# Redesigning a minibinder against a VapC toxin

The target is a VapC family toxin from a bacterial type II toxin-antitoxin system.

Target sequence: MIILDTHTLIWFIMNDVKLSNNAKKLVVSSEAVFVSVATLWEIAIKMSIGKLSLDGDFDDLFPAQLLANELKVLPIHVDHLSQVSQLPLHHRDPFDRLIIAQGMVENMPIISRDAAFDAYPVKRIW

The starting design was a minibinder of 65 residues with three helices.

Starting sequence: SRLLRGFTEDQQRSVGLAFAAFALWQAQRRGEPADPRELADRMLTDPDAFERIVEAQVRWVAENN

The binder's opening loop lay against target W41. Its first helix ran from target V37 and I76 past L81 to P94 and R97, its second touched target L81, and its third covered target I45, I49 and F95.

All structures and outcomes here were computed, not measured. Each variant was made from the best design so far, called the parent, and compared with it. Substitutions always refer to the binder.

## 1. Positions 35 and 62

With D to S at position 35 and A to G at position 62, the variant ranked higher and became the parent. Position 35, in a loop, had no steady target contact either way. Position 62, in the third helix, only grazed target I49 and K51 before and after. The contacts do not explain the gain.

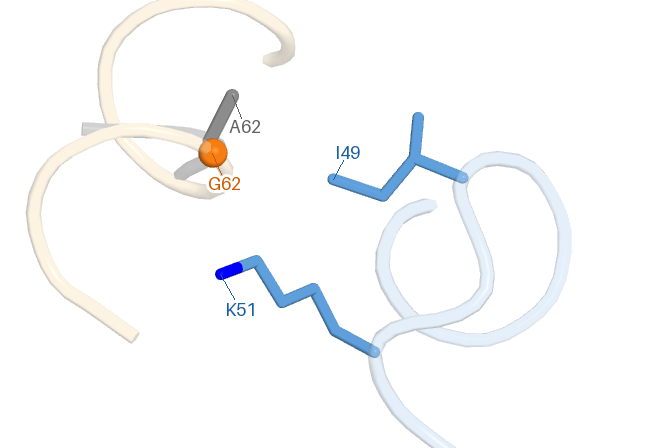
A to G at position 62 beside target I49 and K51, with the old side chain gray, the new one orange and target residues blue. Each close-up shows one of several predicted models, with close polar atoms joined by dashes; the text follows the consensus of the predictions, so the two can differ.

## 2. Positions 3 and 58

Combining L to V at position 3 with V to F at position 58 was predicted to weaken binding. In the opening loop, V3 kept target W41 and added A44. In the third helix, F58 pressed against target W41, I45 and I49, where valine had made only light contact. More hydrophobic contact did not mean a better fit.

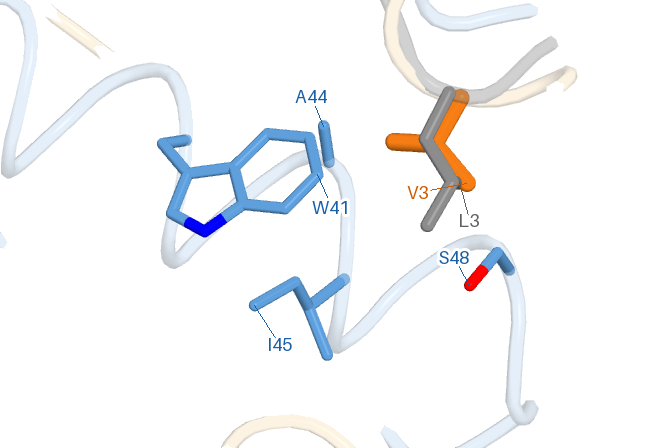
L to V at position 3, with target W41, A44, I45 and S48.

## 3. Positions 24 and 65

L to M at position 24 and N to L at position 65 lowered the ranking. M24 reached beyond target L81 to V84 and S85. At the binder's end, L65 lay against target K46, D93 and F95 but could not make asparagine's hydrogen bond to K46. Placing a greasy side chain between charged residues may have been costly.

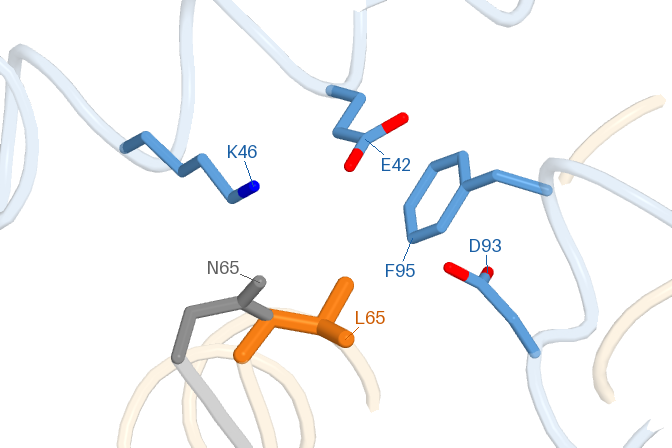
N to L at position 65, with target E42, K46, D93 and F95.

## 4. Positions 21 and 28

A to M at position 21 with Q to N at position 28 was expected to reduce affinity sharply. Both sit in the first helix. Alanine had touched target L98, and methionine also met L81, V84 and P94. The shorter N28 lost the hydrogen bond to target R97 and most of its contact with L89. Crowding at 21 or lost reach at 28 could be responsible.

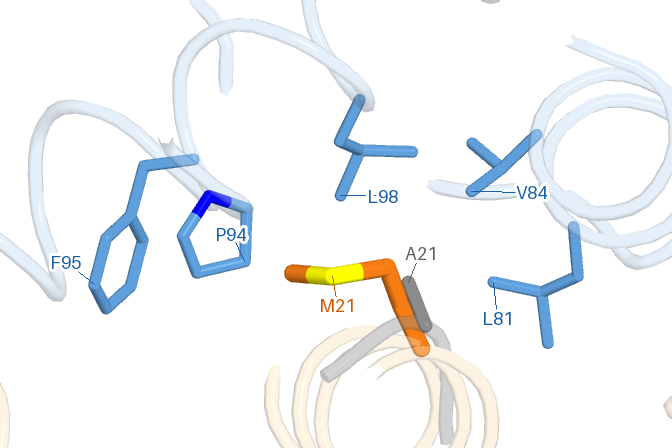
A to M at position 21, with target L81, V84, P94, F95 and L98.

## 5. Positions 4 and 57

The variant carrying L to A at position 4 and Q to F at position 57 ranked lower. A4 scarcely reached target W41, which leucine had rested on. F57 kept target F95 and added I45, but gave up glutamine's hydrogen bond to W41. Both substitutions thus took something from the same tryptophan.

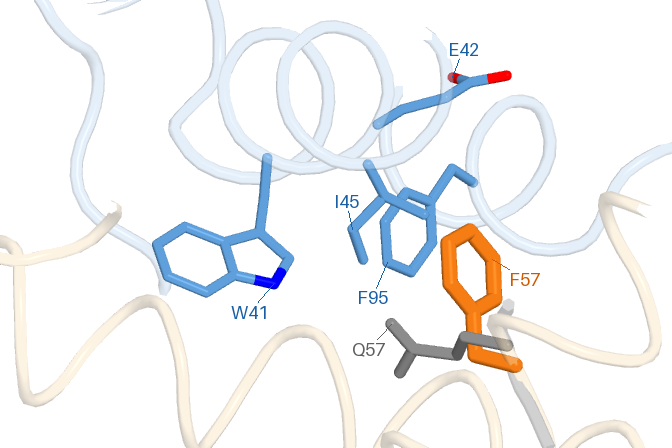
Q to F at position 57, with target W41, E42, I45 and F95.

## 6. Positions 3 and 28

L to W at position 3 plus Q to D at position 28 was predicted to bind much more weakly. The bulky W3 spread from target W41 to I45 and S48, while its neighbour L4 lost W41. Like asparagine, D28 lost the bond to target R97 and hardly met L89, suggesting it was too short to use its charge.

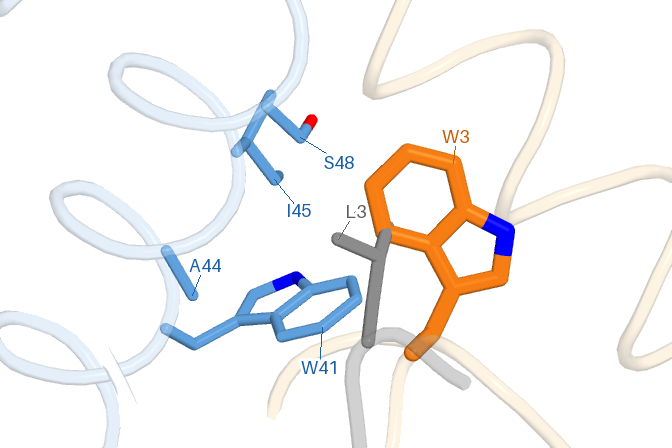
L to W at position 3, with target W41, A44, I45 and S48.

## 7. Positions 15 and 25

V to L at position 15 and W to F at position 25 were together expected to enhance affinity, and both were carried forward. The longer L15 bridged target V37 and W41, where valine had met only W41. Farther along the first helix, F25 kept target P94 and R97 and added L89. Either could have improved the hydrophobic fit.

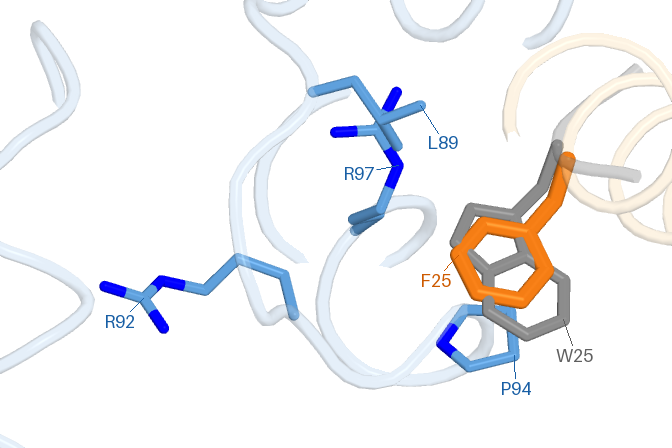
W to F at position 25, with target L89, R92, P94 and R97.

## 8. Positions 2 and 25

After R to E at position 2 and F to W at position 25, the ranking was about the same, so the parent stayed. Position 2 had no lasting target contact with either charge. W25 lost target L89 but held P94 and R97. Since restoring tryptophan had no evident cost, L15 was the likelier source of the previous gain.

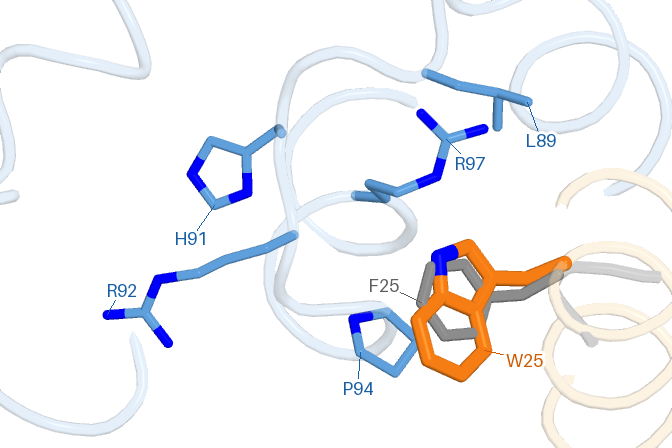
F to W at position 25, with target L89, H91, R92, P94 and R97.

## 9. Positions 15 and 62

Pairing L to A at position 15 with G to A at position 62 ranked far lower. A15 lost target W41 and only brushed V37, and the binder's L3 and F7 lost target A44. A62 lacked the backbone hydrogen bond to target K51 that glycine made in this parent. Removing leucine plausibly left a gap in the hydrophobic cluster around W41.

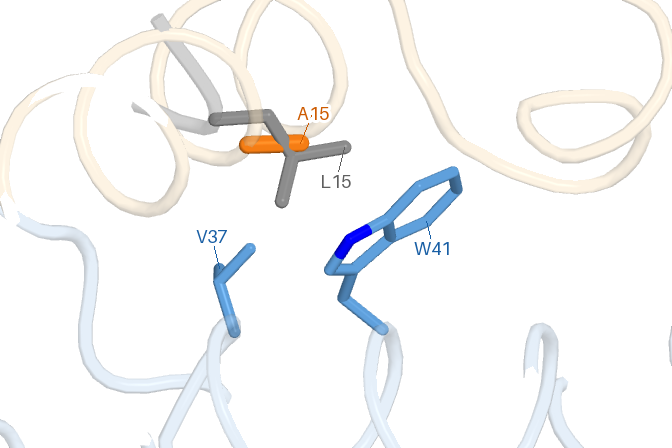
L to A at position 15, with target V37 and W41.

## 10. Positions 25 and 28

F to W at position 25 and Q to E at position 28 left predicted binding essentially unchanged. W25 traded target L89 for a hydrogen bond to the backbone of R92. E28 replaced a bond to the target's S85 backbone with a salt bridge to R97. Glutamate has glutamine's length, which may be why it was tolerated, though the new bonds brought no net benefit.

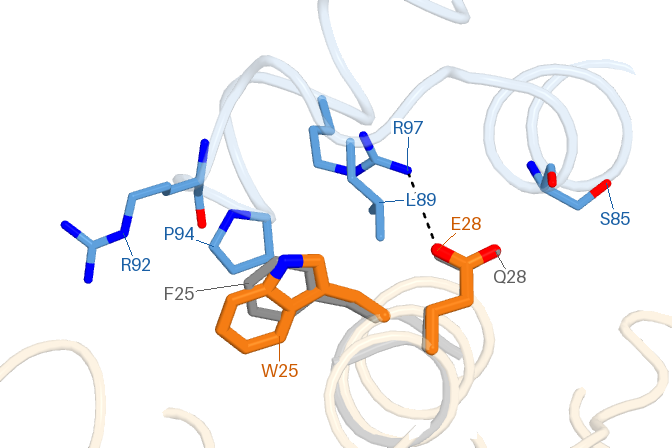
F to W at position 25 and Q to E at position 28, with target S85, L89, R92, P94 and R97.

## 11. Positions 16 and 62

The variant with G to R at position 16 and G to A at position 62 ranked level with the parent. Neither residue at 16 engaged the target steadily. A62 again lost the bond to target K51, this time without apparent penalty, which points to the loss of L15 as the main problem in variant 9.

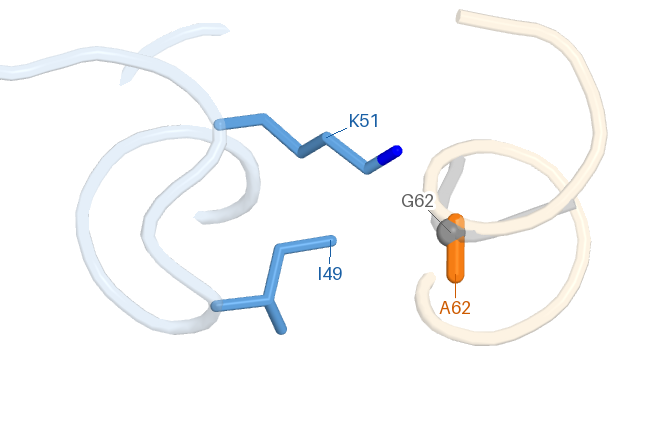
G to A at position 62, with target I49 and K51.

## 12. Positions 19 and 57

F to V at position 19, together with Q to L at position 57, was predicted to bind more weakly. The small V19 nearly lost target W41. L57 moved from W41 to target I45 and F95, with no hydrogen bond. As in variant 5, a hydrophobic residue at 57 came with a second loss at W41, so the cost cannot be divided between them.

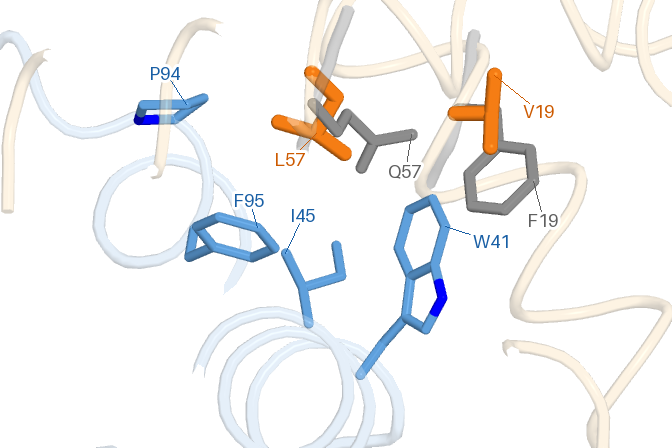
Q to L at position 57 and F to V at position 19, with target W41, I45, P94 and F95.

## 13. Positions 25 and 62

No real change in affinity was expected from F to W at position 25 with G to A at position 62. W25 gave up target L89, and A62 gave up the bond to target K51. Both interactions appeared dispensable, even together.

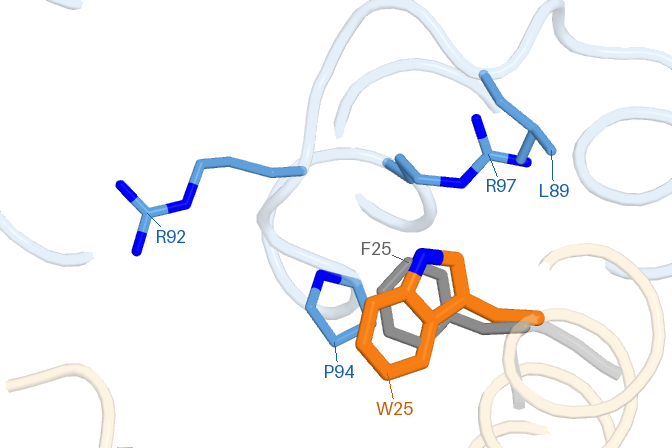
F to W at position 25, with target L89, R92, P94 and R97.

## 14. Positions 4 and 25

L to V at position 4 and F to W at position 25 made little difference to the ranking. V4 still lay against target W41, and W25 retained target P94 and R97. Unlike alanine, valine was apparently large enough to do leucine's job in the loop.

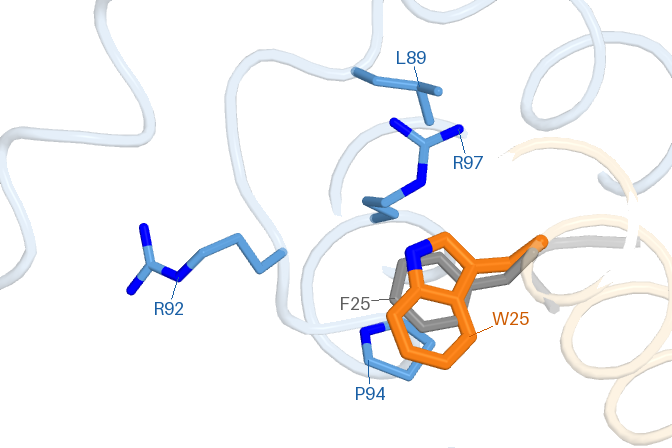
F to W at position 25, beside target L89, R92, P94 and R97.

## 15. Positions 18 and 62

With A to I at position 18 and G to I at position 62, predicted binding was far weaker. Alanine had sat lightly near target I76 and L98, whereas I18 pressed on both and on V37, A38 and W41. I62 met target I49 but lost the K51 bond. The binder's opening loop also shed contacts, as might happen if added bulk wedged the surfaces apart.

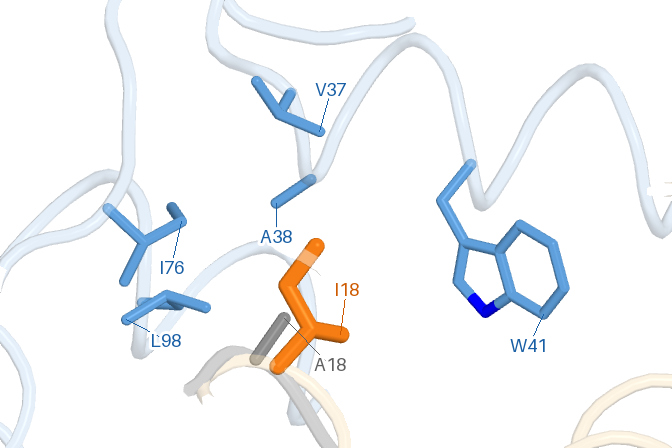
A to I at position 18, with target V37, A38, W41, I76 and L98.

## 16. Positions 5 and 19

R to S at position 5 and F to M at position 19 gave much the same ranking as the parent. S5 hydrogen-bonded to target D59, which arginine had only skimmed. M19 preserved the contact with target W41, suggesting that a long hydrophobic side chain can replace the ring.

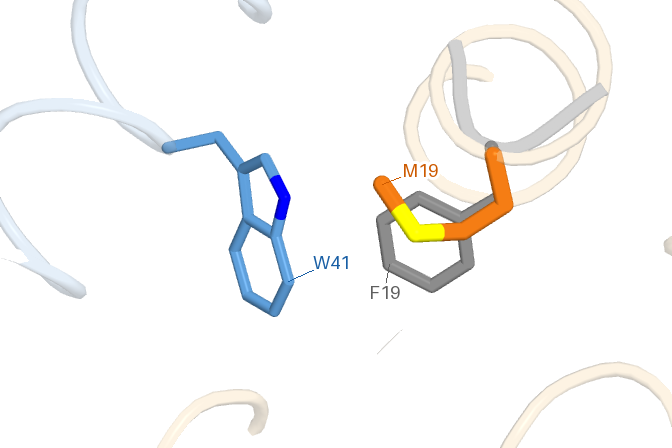
F to M at position 19, with target W41.

## 17. Positions 25 and 54

A large drop in affinity was predicted for F to A at position 25 with V to H at position 54. A25 lost hold of target L89, P94 and R97. In the third helix, valine had rested on target W41, while H54 hydrogen-bonded to it and touched I45. Losing the ring is a plausible cause, but the polar histidine may also have disturbed the cluster, as the binder's L4 lost W41.

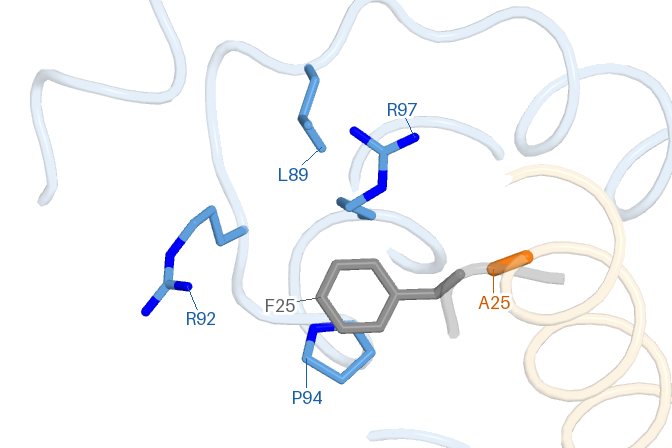
F to A at position 25, with target L89, R92, P94 and R97.

## 18. Positions 18 and 29

A to R at position 18 and R to A at position 29 ranked far below the parent. R18 pushed in among target A38, I76, F95 and L98, bringing a charge into hydrophobic surroundings with no salt bridge. Position 29 only grazed target L89 either way. Together with variant 15, this suggests that position 18 has little spare room.

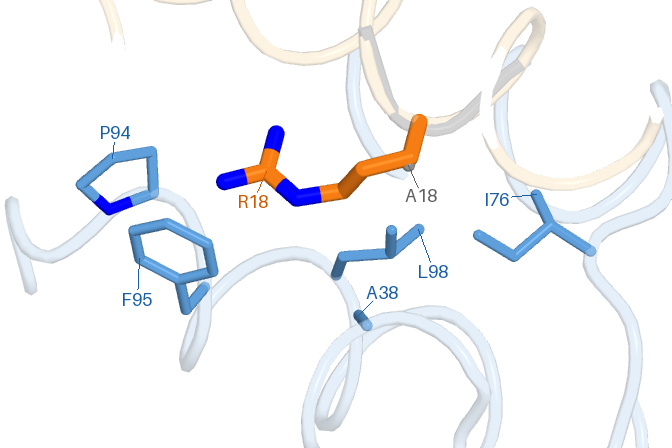
A to R at position 18, with target A38, I76, P94, F95 and L98.

## 19. Positions 3 and 25

L to E at position 3 plus F to L at position 25 was expected to reduce affinity. E3 kept target W41 and hydrogen-bonded to S48, but lost the hydrophobic A44 and I45. L25 held target P94 and R97 without L89. Tryptophan had dropped L89 harmlessly, so the charge at 3 or the missing ring at 25 is the likelier cause.

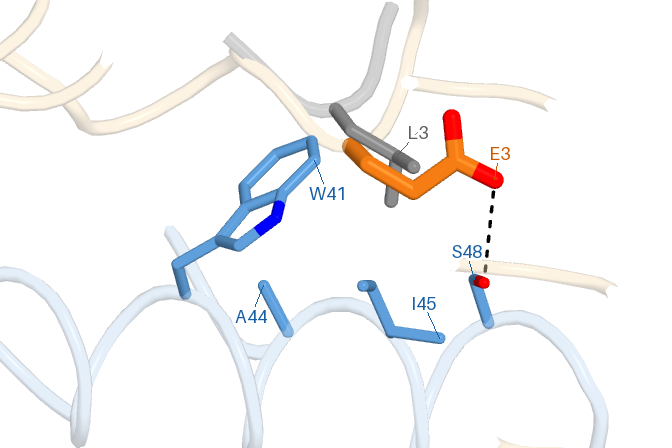
L to E at position 3, with target W41, A44, I45 and S48.

## The best design

Variant 7 was the best overall, ranking far above the start with a confidently predicted interface. It carried V to L at position 15, W to F at position 25, D to S at position 35 and A to G at position 62.

Final sequence: SRLLRGFTEDQQRSLGLAFAAFALFQAQRRGEPASPRELADRMLTDPDAFERIVEAQVRWVGENN

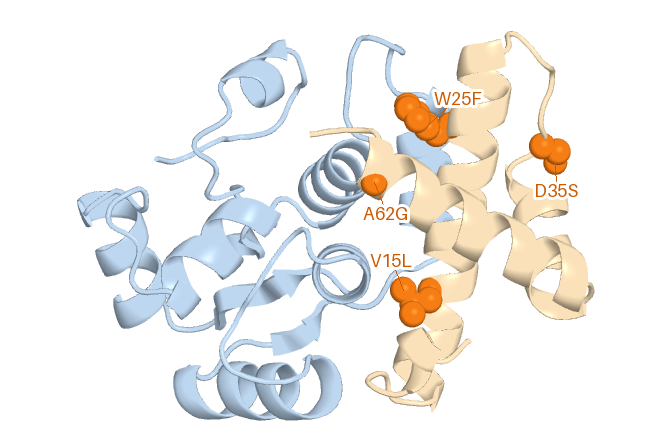
The final complex, with the target pale blue, the binder pale orange and side chains that differ from the start as orange spheres.

## What this target wants

The predictions favor a close hydrophobic fit around target W41, supplied by binder L3, L4, F7, L15, F19 and V54. The case is clearest for leucine at 15, bridging target V37 and W41. Valine was tolerated at 4 and methionine at 19. Every variant replacing L3, or Q57 with its hydrogen bond to W41, ranked lower, though each also carried another substitution.

At the other end of the first helix, the predictions favor an aromatic ring at 25, either F or W, against target P94 and R97, and the reach of Q or E at 28. Binder S14 bonded to the backbone of target I76, while W60 and V61 covered target F95, but these were never varied.

The models argue against enlarging the alanines at 18 and 21, cutting 15 or 25 down to alanine, and shortening 28. Additional contacts were a poor guide, since bulkier side chains often touched more of the target in variants that ranked lower.